# Reading a nanobody interface on ribosomal protein uL5

The target is uL5 from Orientia, a protein of the large ribosomal subunit. The nanobody's site on it is made of two helical stretches and an adjoining loop, where hydrophobic and charged side chains lie close together. Every structure and binding effect described here comes from computation, and none has been measured.

Target sequence: MALSFEELSFKEIKEKERQELQKKFGYSNNHQTPRIKKIVVTMCVGDAVVDSKIIYYVKKCMAMITGQEPGLIKAKKSIAAFKLRKGMPIACKVTLRKKRAEDFIRRLVFEVFPRIKDFKGFSIKSFDREGNFSFGIKDIRVFIEIEDEQKKKDVIDKEIGIGIHIHTSTKSLLKAKALLKMRDIPFYD

Starting nanobody: EVQLLESGGGEVQPGGSLRLSCAASGFTFSNYFMSWYRQAPGKQREWVSVIGLHGNTNSAESVKGRFTISRDNAKNTLYLQMSSLRAEDTAVYYCAKAKGPFETIDEEEIDYWGQGTLVTVKP

The two are predicted to dock like this:
């Protein structure tokens, strides 16, 4: 088959996004149309200094959550107060682009956010001055794969959080919010 | 009062297609995620598909690629286009509205159910 179903679907989704944004905001050309550039997913491993098994577990969790092998971020300096030595892994990170980013957003909206207790949506304050959208989830157990994994008596009996950073191509908060609302990311009223 | 009225069920051959409809009234349809669930004889009700306010969708793995959920906010109607039907798709199909604007996969978060429409795929 010359084209896969996946390629056709992605192209159609992107074209629909472009048309709807042009209709709503009246863009004169395609270069003005905002888009999602990438999603950066991070998990900090501050307790790795105390127990090196935490690094392995966090890396495993990130791979399960994102479907992509994470990169390690290592300490650049030693900090004696935290027993942190240069070169120690302190976090792991994944960058999601294109279809993988879109798939991850769908998982957040339909599978993750509904599992967060008392979640009412985001405020515009979650955007930075560059139009990027950042939030954290305090307990990765809202991902069902992780809930099942922890039932296997893993050594980590700790609430582990995850940071999610959606980078957009626009500095306009109005346009950036509209871009995320089109993907059904919930905002206050 | 909230009402959800399903229609479009019936008997179909394996590999066939059906389109289910759900007429909604008594609430602001366009403000809610909407879902389809189904219940096969003797089994627990299970989630099938969900659609957001802006047309984004998610479906259970067992129906992905075969069932397409859609909505027409001007007509307050939810749809489920079913294709490549199999014997295991035989069930009563329900339209569902959650308590809040965000759908959960937990059945206990559902406020209102339709009466159901029966889909039978012949052996």
């Amino acid at each position: 088959m010359a084209l896969s179903f996946e390629e056709l679907s992605f192209k159609e989704i992107k074209e629909k996004e472009r048309q709807e944004l042009q209709k709503k905001f009246g863009y004169s050309n395609n270069h003005q149309t905002p888009r999602i550039k990438k999603i950066v997913v991070t998990m900090c491993v501050g307790d790795a200094v105390v127990d090196s098994k935490i690094i392995y577990y966090v890396k495993k969790c990130m791979a399960m959550i994102t479907g992509q092998e994470p990169g390690l971020i290592k300490a650049k300096k030693s900090i004696a107060a935290f027993k942190l030595r240069k070169g120690m892994p302190i976090a792991c990170k994944v960058t999601l682009r294109k279809k993988r980013a879109e798939d991850f957003i769908r998982r957040l909206v339909f599978e993750v956010f509904p599992r967060i207790k008392d979640f009412k949506g985001f405020s515009i304050k979650s955007f930075d001055r560059e139009g990027n959208f950042s939030f954290g989830i305090k307990d990765i157990r809202v991902f069902i794969e992780i809930e099942d994994e922890q039932k296997k008596k893993d050594v980590i009996d700790k609430e582990i959080g995850i940071g999610i950073h959606i980078h957009t191509s626009t500095k306009s908060l109005l346009k950036a919010k509209a871009l995320l609302k089109m993907r059904d990311i919930p905002f206050y009223d | 009062e909230v009402q959800l009225l399903e229609s479009g069920g019936g008997e179909v051959q394996p590999g066939g297609s059906l389109r289910l409809s759900c007429a909604a009234s008594g609430f602001t349809f366009s403000n809610y995620f909407m879902s389809w669930y189904r219940q096969a004889p003797g089994k627990q009700r299970e989630w099938v598909s969900v659609i957001g306010l802006h047309g984004n969708t998610n479906s259970a793995e067992s129906v992905k690629g075969r069932f397409t959920i859609s909505r027409d906010n001007a007509k307050n109607t939810l749809y489920l286009q079913m294709s490549s039907l199999r014997a295991e798709d035989t069930a009563v199909y329900y339209c569902a509205k959650a308590k809040g604007p965000f759908e959960t996969i937990d059945e206990e978060e559902i406020d209102y159910w339709g009466q159901g429409t029966l889909v039978t795929v012949k052996p």

Residues are numbered sequentially along each chain, not by an antibody scheme. Each trial makes one mutation in the nanobody and is compared with the best design so far.

## CDR1 and CDR2 around the target's Phe110

What happens when Asn56Ala trims a CDR2 side chain to a methyl group? The variant is predicted to bind worse. In the starting design, Asn56 rests against the target's Phe110 and Arg183, and hydrogen bonds to Asp184 and the backbone of Met182. Alanine has no polar side chain to make those bonds, which is a likely cause, although the variant cannot be placed reliably on the target.

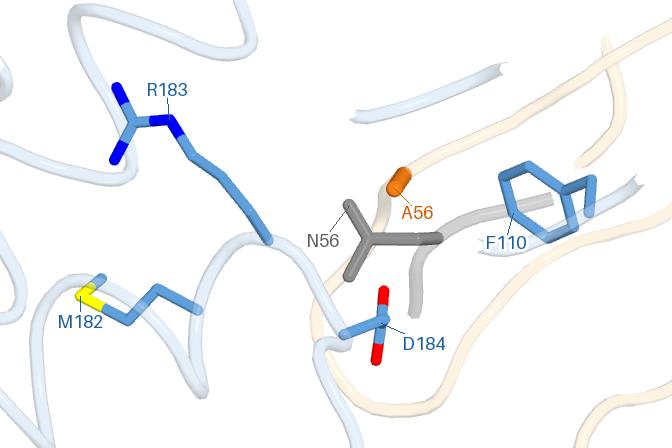
Asn56Ala beside target Phe110, Met182, Arg183 and Asp184, with the old side chain in gray, the new one in orange and target residues in blue. Dashes in these pictures mark polar contacts in a single prediction; the text follows the consensus of the predictions, so the two can differ.

How does Asn58Gly, further along CDR2, fare? It is computed to be unfavorable. Asn58 lies against the target's Phe110 and hydrogen bonds to Glu111. The variant's binding geometry is uncertain, but glycine removes the side chain and makes the backbone more flexible, and either change could carry a cost.

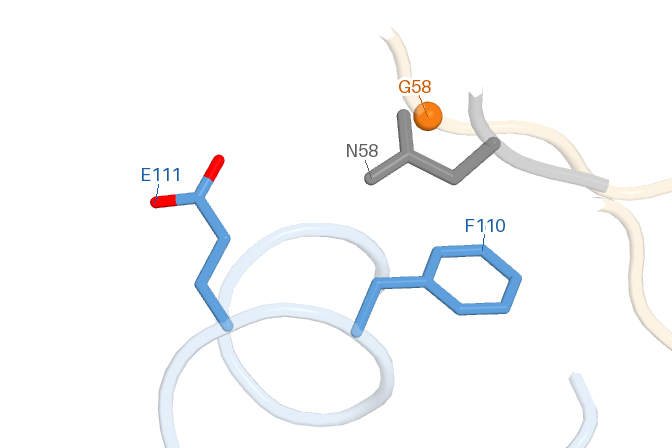
Asn58Gly with target Phe110 and Glu111.

What about a larger residue at the start of CDR2, with Val50Tyr? This is predicted to bind far worse. Val50 offers a compact hydrophobic surface to the target's Phe110. Tyrosine may simply be too big for that space, though there is no dependable model of this complex to confirm crowding.

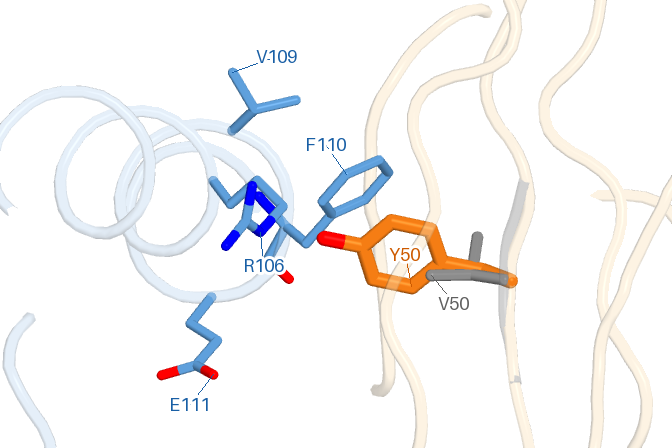
Val50Tyr laid onto the earlier design's pose, with target Arg106, Val109, Phe110 and Glu111.

Does one added hydroxyl matter, as in the CDR1 mutation Phe33Tyr? It is predicted to be very harmful. Phe33 sits against the target's Val109, Phe110 and Asp184. Burying a hydroxyl takes both room and a hydrogen bond partner, and this spot may not provide them. The variant has no trustworthy pose to check that against.

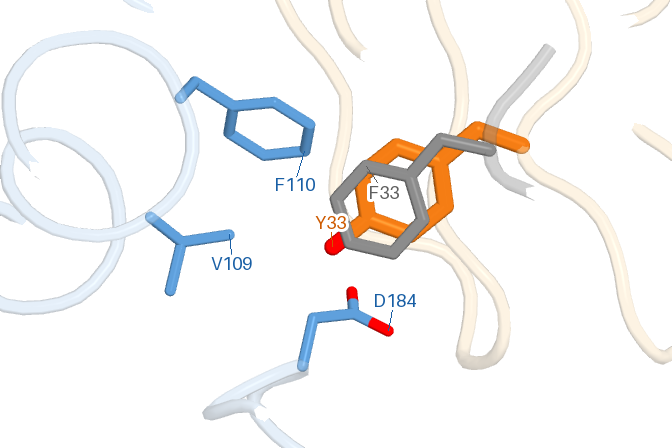
Phe33Tyr with target Val109, Phe110 and Asp184.

And a flexible hydrophobic side chain there, with Phe33Met? This too is computed to be strongly unfavorable. Its contacts are uncertain, but methionine lacks the flat face that phenylalanine presents to the target's Val109 and Phe110. Taken with the tyrosine result, this suggests that the position depends on shape as well as hydrophobicity.

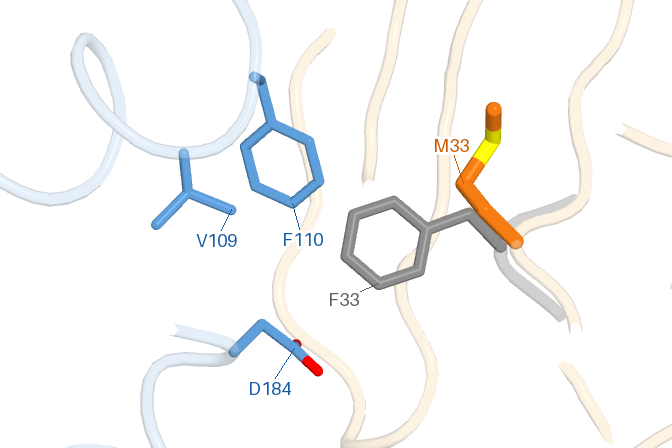
Phe33Met laid onto the earlier design's pose, with target Val109, Phe110 and Asp184.

## CDR2 beside the target's Asp184

What does exchanging a ring for an amide do in His54Asn? The variant is predicted to bind worse. His54 lies across the target's Lys181, Met182 and Asp184. Its side chain hydrogen bonds to the Lys181 backbone, and its own backbone bonds to Asp184. Asparagine is also polar but probably covers less of this surface, though its placement is unresolved.

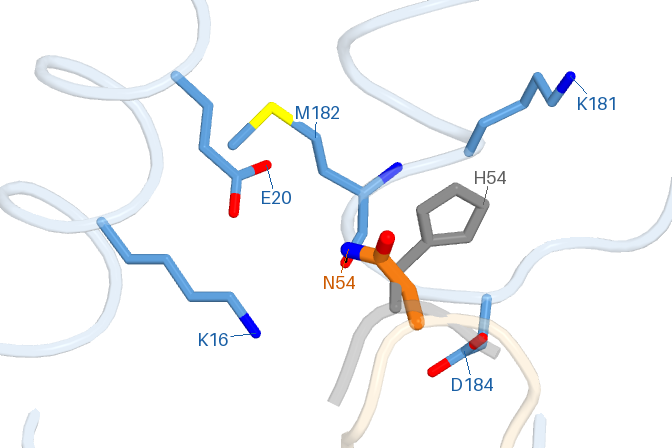
His54Asn with target Lys16, Glu20, Lys181, Met182 and Asp184.

How does a nonpolar ring compare, with His54Phe? Predicted binding is about the same, so histidine stays. Phenylalanine still touches the target's Lys181 and Asp184 and keeps the backbone bond to Asp184. The bond to Lys181 disappears, the nanobody shifts, and its Asn58 loses the bond to target Glu111. Since phenylalanine is tolerated and asparagine is not, a ring seems to matter more here than side-chain polarity.

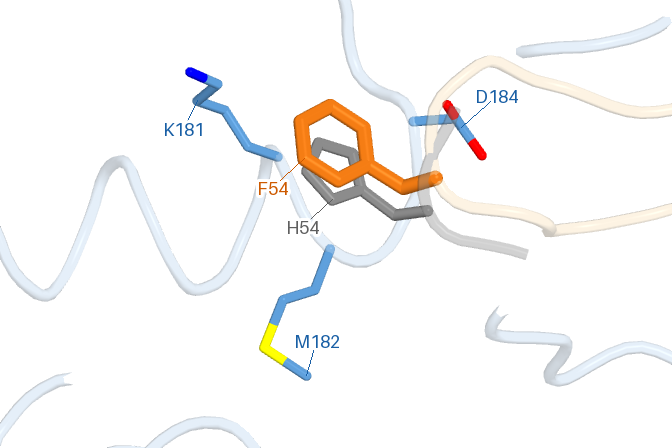
His54Phe with target Lys181, Met182 and Asp184.

What follows from making its neighbor polar, with Leu53Asn? The mutation is predicted to be harmful. Leu53 engages the target's Asp184 through its backbone, which asparagine could in principle do too, and the variant yields no reliable pose. The contacts do not explain this result. The starting nanobody remains the best design so far.

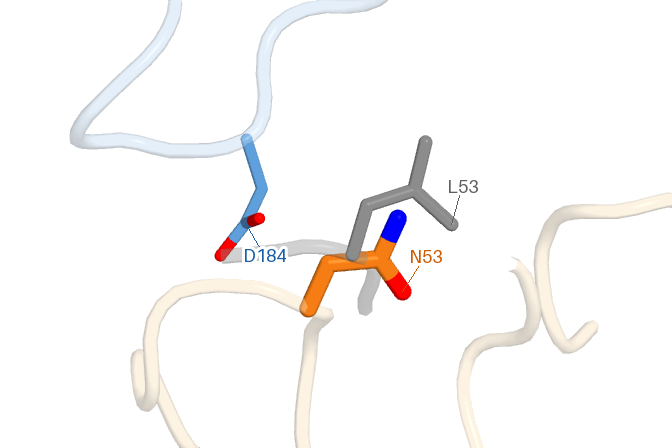
Leu53Asn with target Asp184.

## CDR3 and the helix carrying the target's Pro114

What happens when Asp106Tyr replaces a CDR3 acid with an aromatic residue? The variant is predicted to bind better. Asp106 has no consistent contact with the target. With the nanobody in a shifted position, tyrosine lies against the target's Pro114 and Arg115 and hydrogen bonds to the backbone of Glu111. Aromatic rings pair well with proline and arginine, so these added contacts plausibly account for the gain. Tyr106 is carried forward.

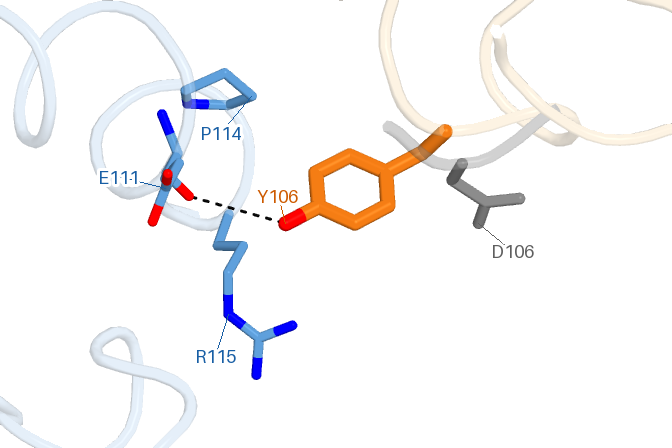
Asp106Tyr with target Glu111, Pro114 and Arg115.

## CDR2 between the target's Phe110 and Asp184

How does Asn56Leu, a nonpolar swap of similar size, fare in this new background? It is predicted to bind far worse. Leucine touches the target's Arg106, Phe110 and Asp184, and its backbone still bonds to Asp184. However, it gives up the contact with Arg183 and the side-chain hydrogen bonds to Asp184 and the Met182 backbone. Covering polar groups without bonding to them is probably costly.

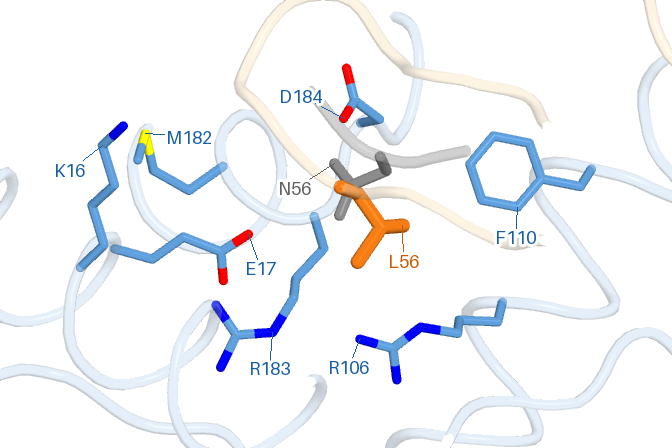
Asn56Leu with nearby target residues, including Arg106, Phe110, Met182, Arg183 and Asp184.

What about a small hydroxyl side chain, with Asn56Ser? It is predicted to be harmless, with no clear gain, so asparagine stays. Serine contacts the target's Phe110 and Asp184, and hydrogen bonds to Asp184 and the backbones of Met182 and Arg183. The pose also shifts, bringing the nanobody's Glu103 against target Pro114. Set beside alanine and leucine, serine points to side-chain hydrogen bonding as the main requirement at position 56.

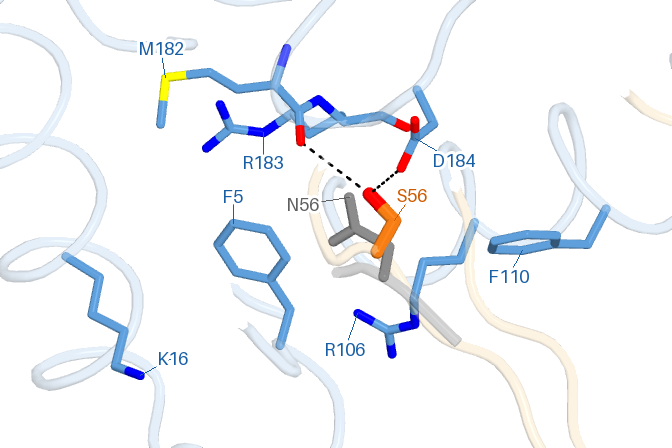
Asn56Ser with nearby target residues, including Phe110, Met182, Arg183 and Asp184.

## The CDR3 glutamates

What is the effect of trading charge for a hydrophobic group in Glu103Leu? It is computed to be favorable. In the best design so far, Glu103 only grazes the target's Phe119, whereas leucine settles against Pro114. A nonpolar side chain likely suits the proline ring and is easier to withdraw from water than a carboxylate. Leu103 is kept alongside Tyr106.

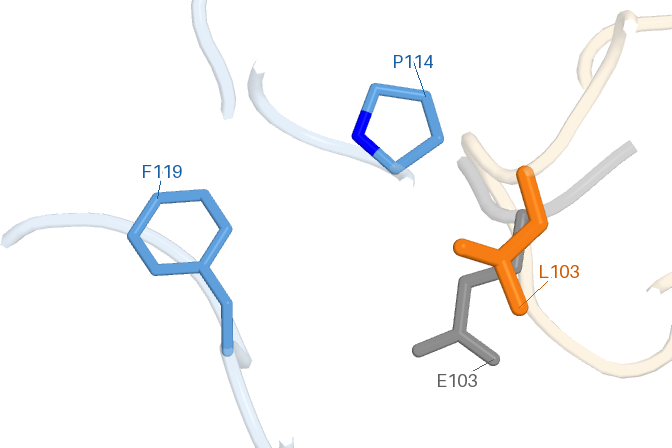
Glu103Leu with target Pro114 and Phe119.

And a shorter, neutral side chain, with Glu109Asn? This is predicted to be helpful, and it joins the best design so far. Glu109 makes no lasting contact, and asparagine merely brushes the target's Pro114, so local contacts explain little. The nanobody does move: its Asn58 gains a hydrogen bond to target Glu111, while its Phe102 leaves target Lys120. The benefit may come from that repositioning or from removing a negative charge.

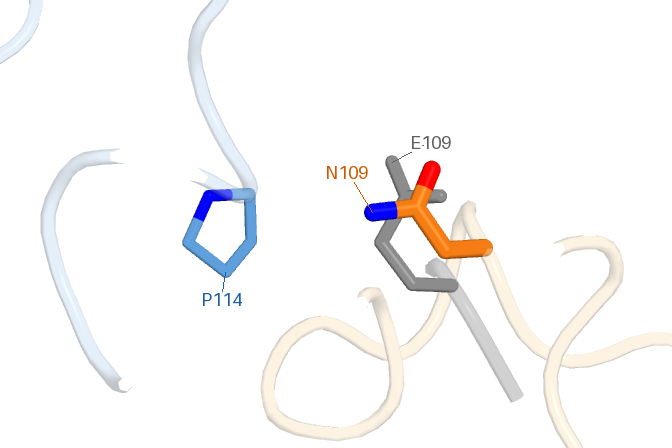
Glu109Asn with target Pro114.

## CDR2 and the target's N-terminal region

What does an aromatic ring do at position 56, with Asn56Tyr? The mutation is computed to be strongly unfavorable. Tyrosine keeps contact with the target's Phe110, Arg183 and Asp184, and also reaches Leu8 and Arg106. Elsewhere, the nanobody's His54 backbone bonds to target Lys16, and its Phe102 meets target Phe119 and Lys120. Yet the hydrogen bonds from position 56 to target Met182 and Asp184 are gone, as is the one from Asn58 to target Glu111. Extra contact apparently cannot replace well-placed polar bonds, and Asn56 stays.

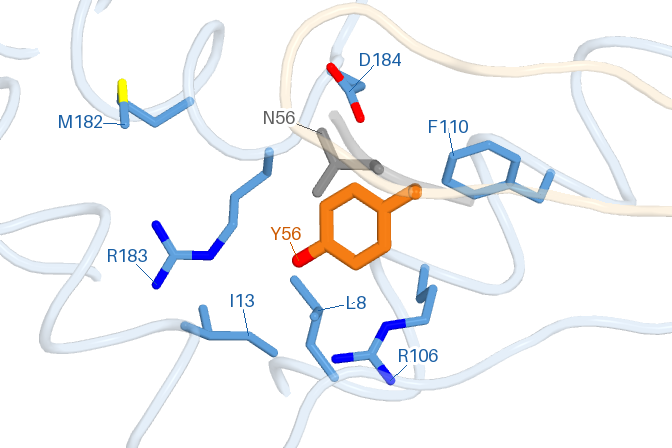
Asn56Tyr with target Leu8, Ile13, Arg106, Phe110, Met182, Arg183 and Asp184.

How does a large ring fare at the end of CDR2, with Ser59Trp? Predicted binding is essentially unchanged, and serine is retained. Ser59 has no stable partner on the target. Tryptophan reaches the target's Phe5, and the nanobody's His54 gains a backbone bond to target Lys16. These contacts may be too peripheral to add much.

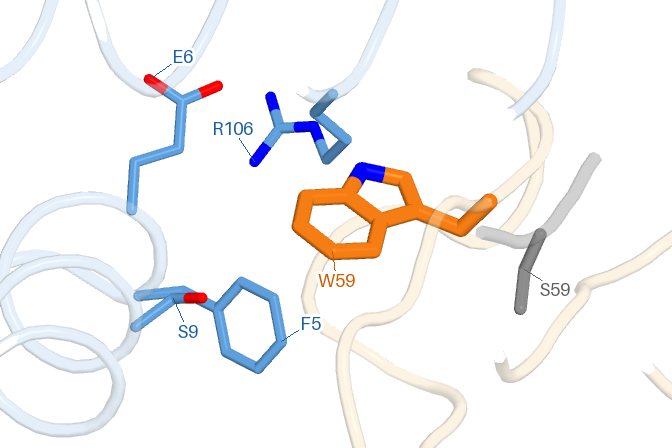
Ser59Trp with target Phe5, Glu6, Ser9 and Arg106.

## The whole interface

The best design overall carries Glu103Leu, Asp106Tyr and Glu109Asn, all in CDR3. It is predicted to bind far better than the starting nanobody, and its interface is modelled with confidence.

Final nanobody: EVQLLESGGGEVQPGGSLRLSCAASGFTFSNYFMSWYRQAPGKQREWVSVIGLHGNTNSAESVKGRFTISRDNAKNTLYLQMSSLRAEDTAVYYCAKAKGPFLTIYEENIDYWGQGTLVTVKP

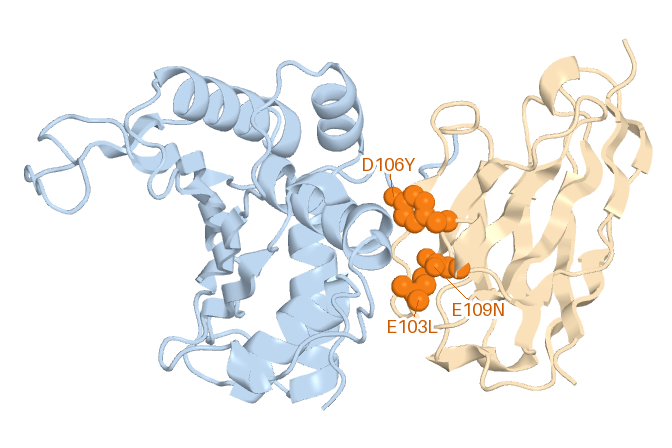
The final complex, with the target in pale blue, the nanobody in pale orange and the side chains that differ from the start as orange spheres.

The predictions favor a binder that fits closely around the target's Phe110. That means phenylalanine at binder position 33, a compact residue such as valine at 50, and an asparagine at 58 that can reach target Glu111, with the binder's Ile105 adding further packing. Beside the target's Asp184, they favor keeping leucine at 53, a ring at 54, and a small hydrogen-bonding side chain, asparagine or serine, at 56.

Around the target's Pro114, they favor uncharged CDR3 residues over the original acids: a hydrophobic leucine at 103, a tyrosine that both packs and hydrogen bonds at 106, and a neutral asparagine at 109. The changes they argue against are a bulky ring at 50 or 56, a nonpolar side chain at 56, tyrosine or methionine at 33, asparagine at 53 or 54, and glycine at 58.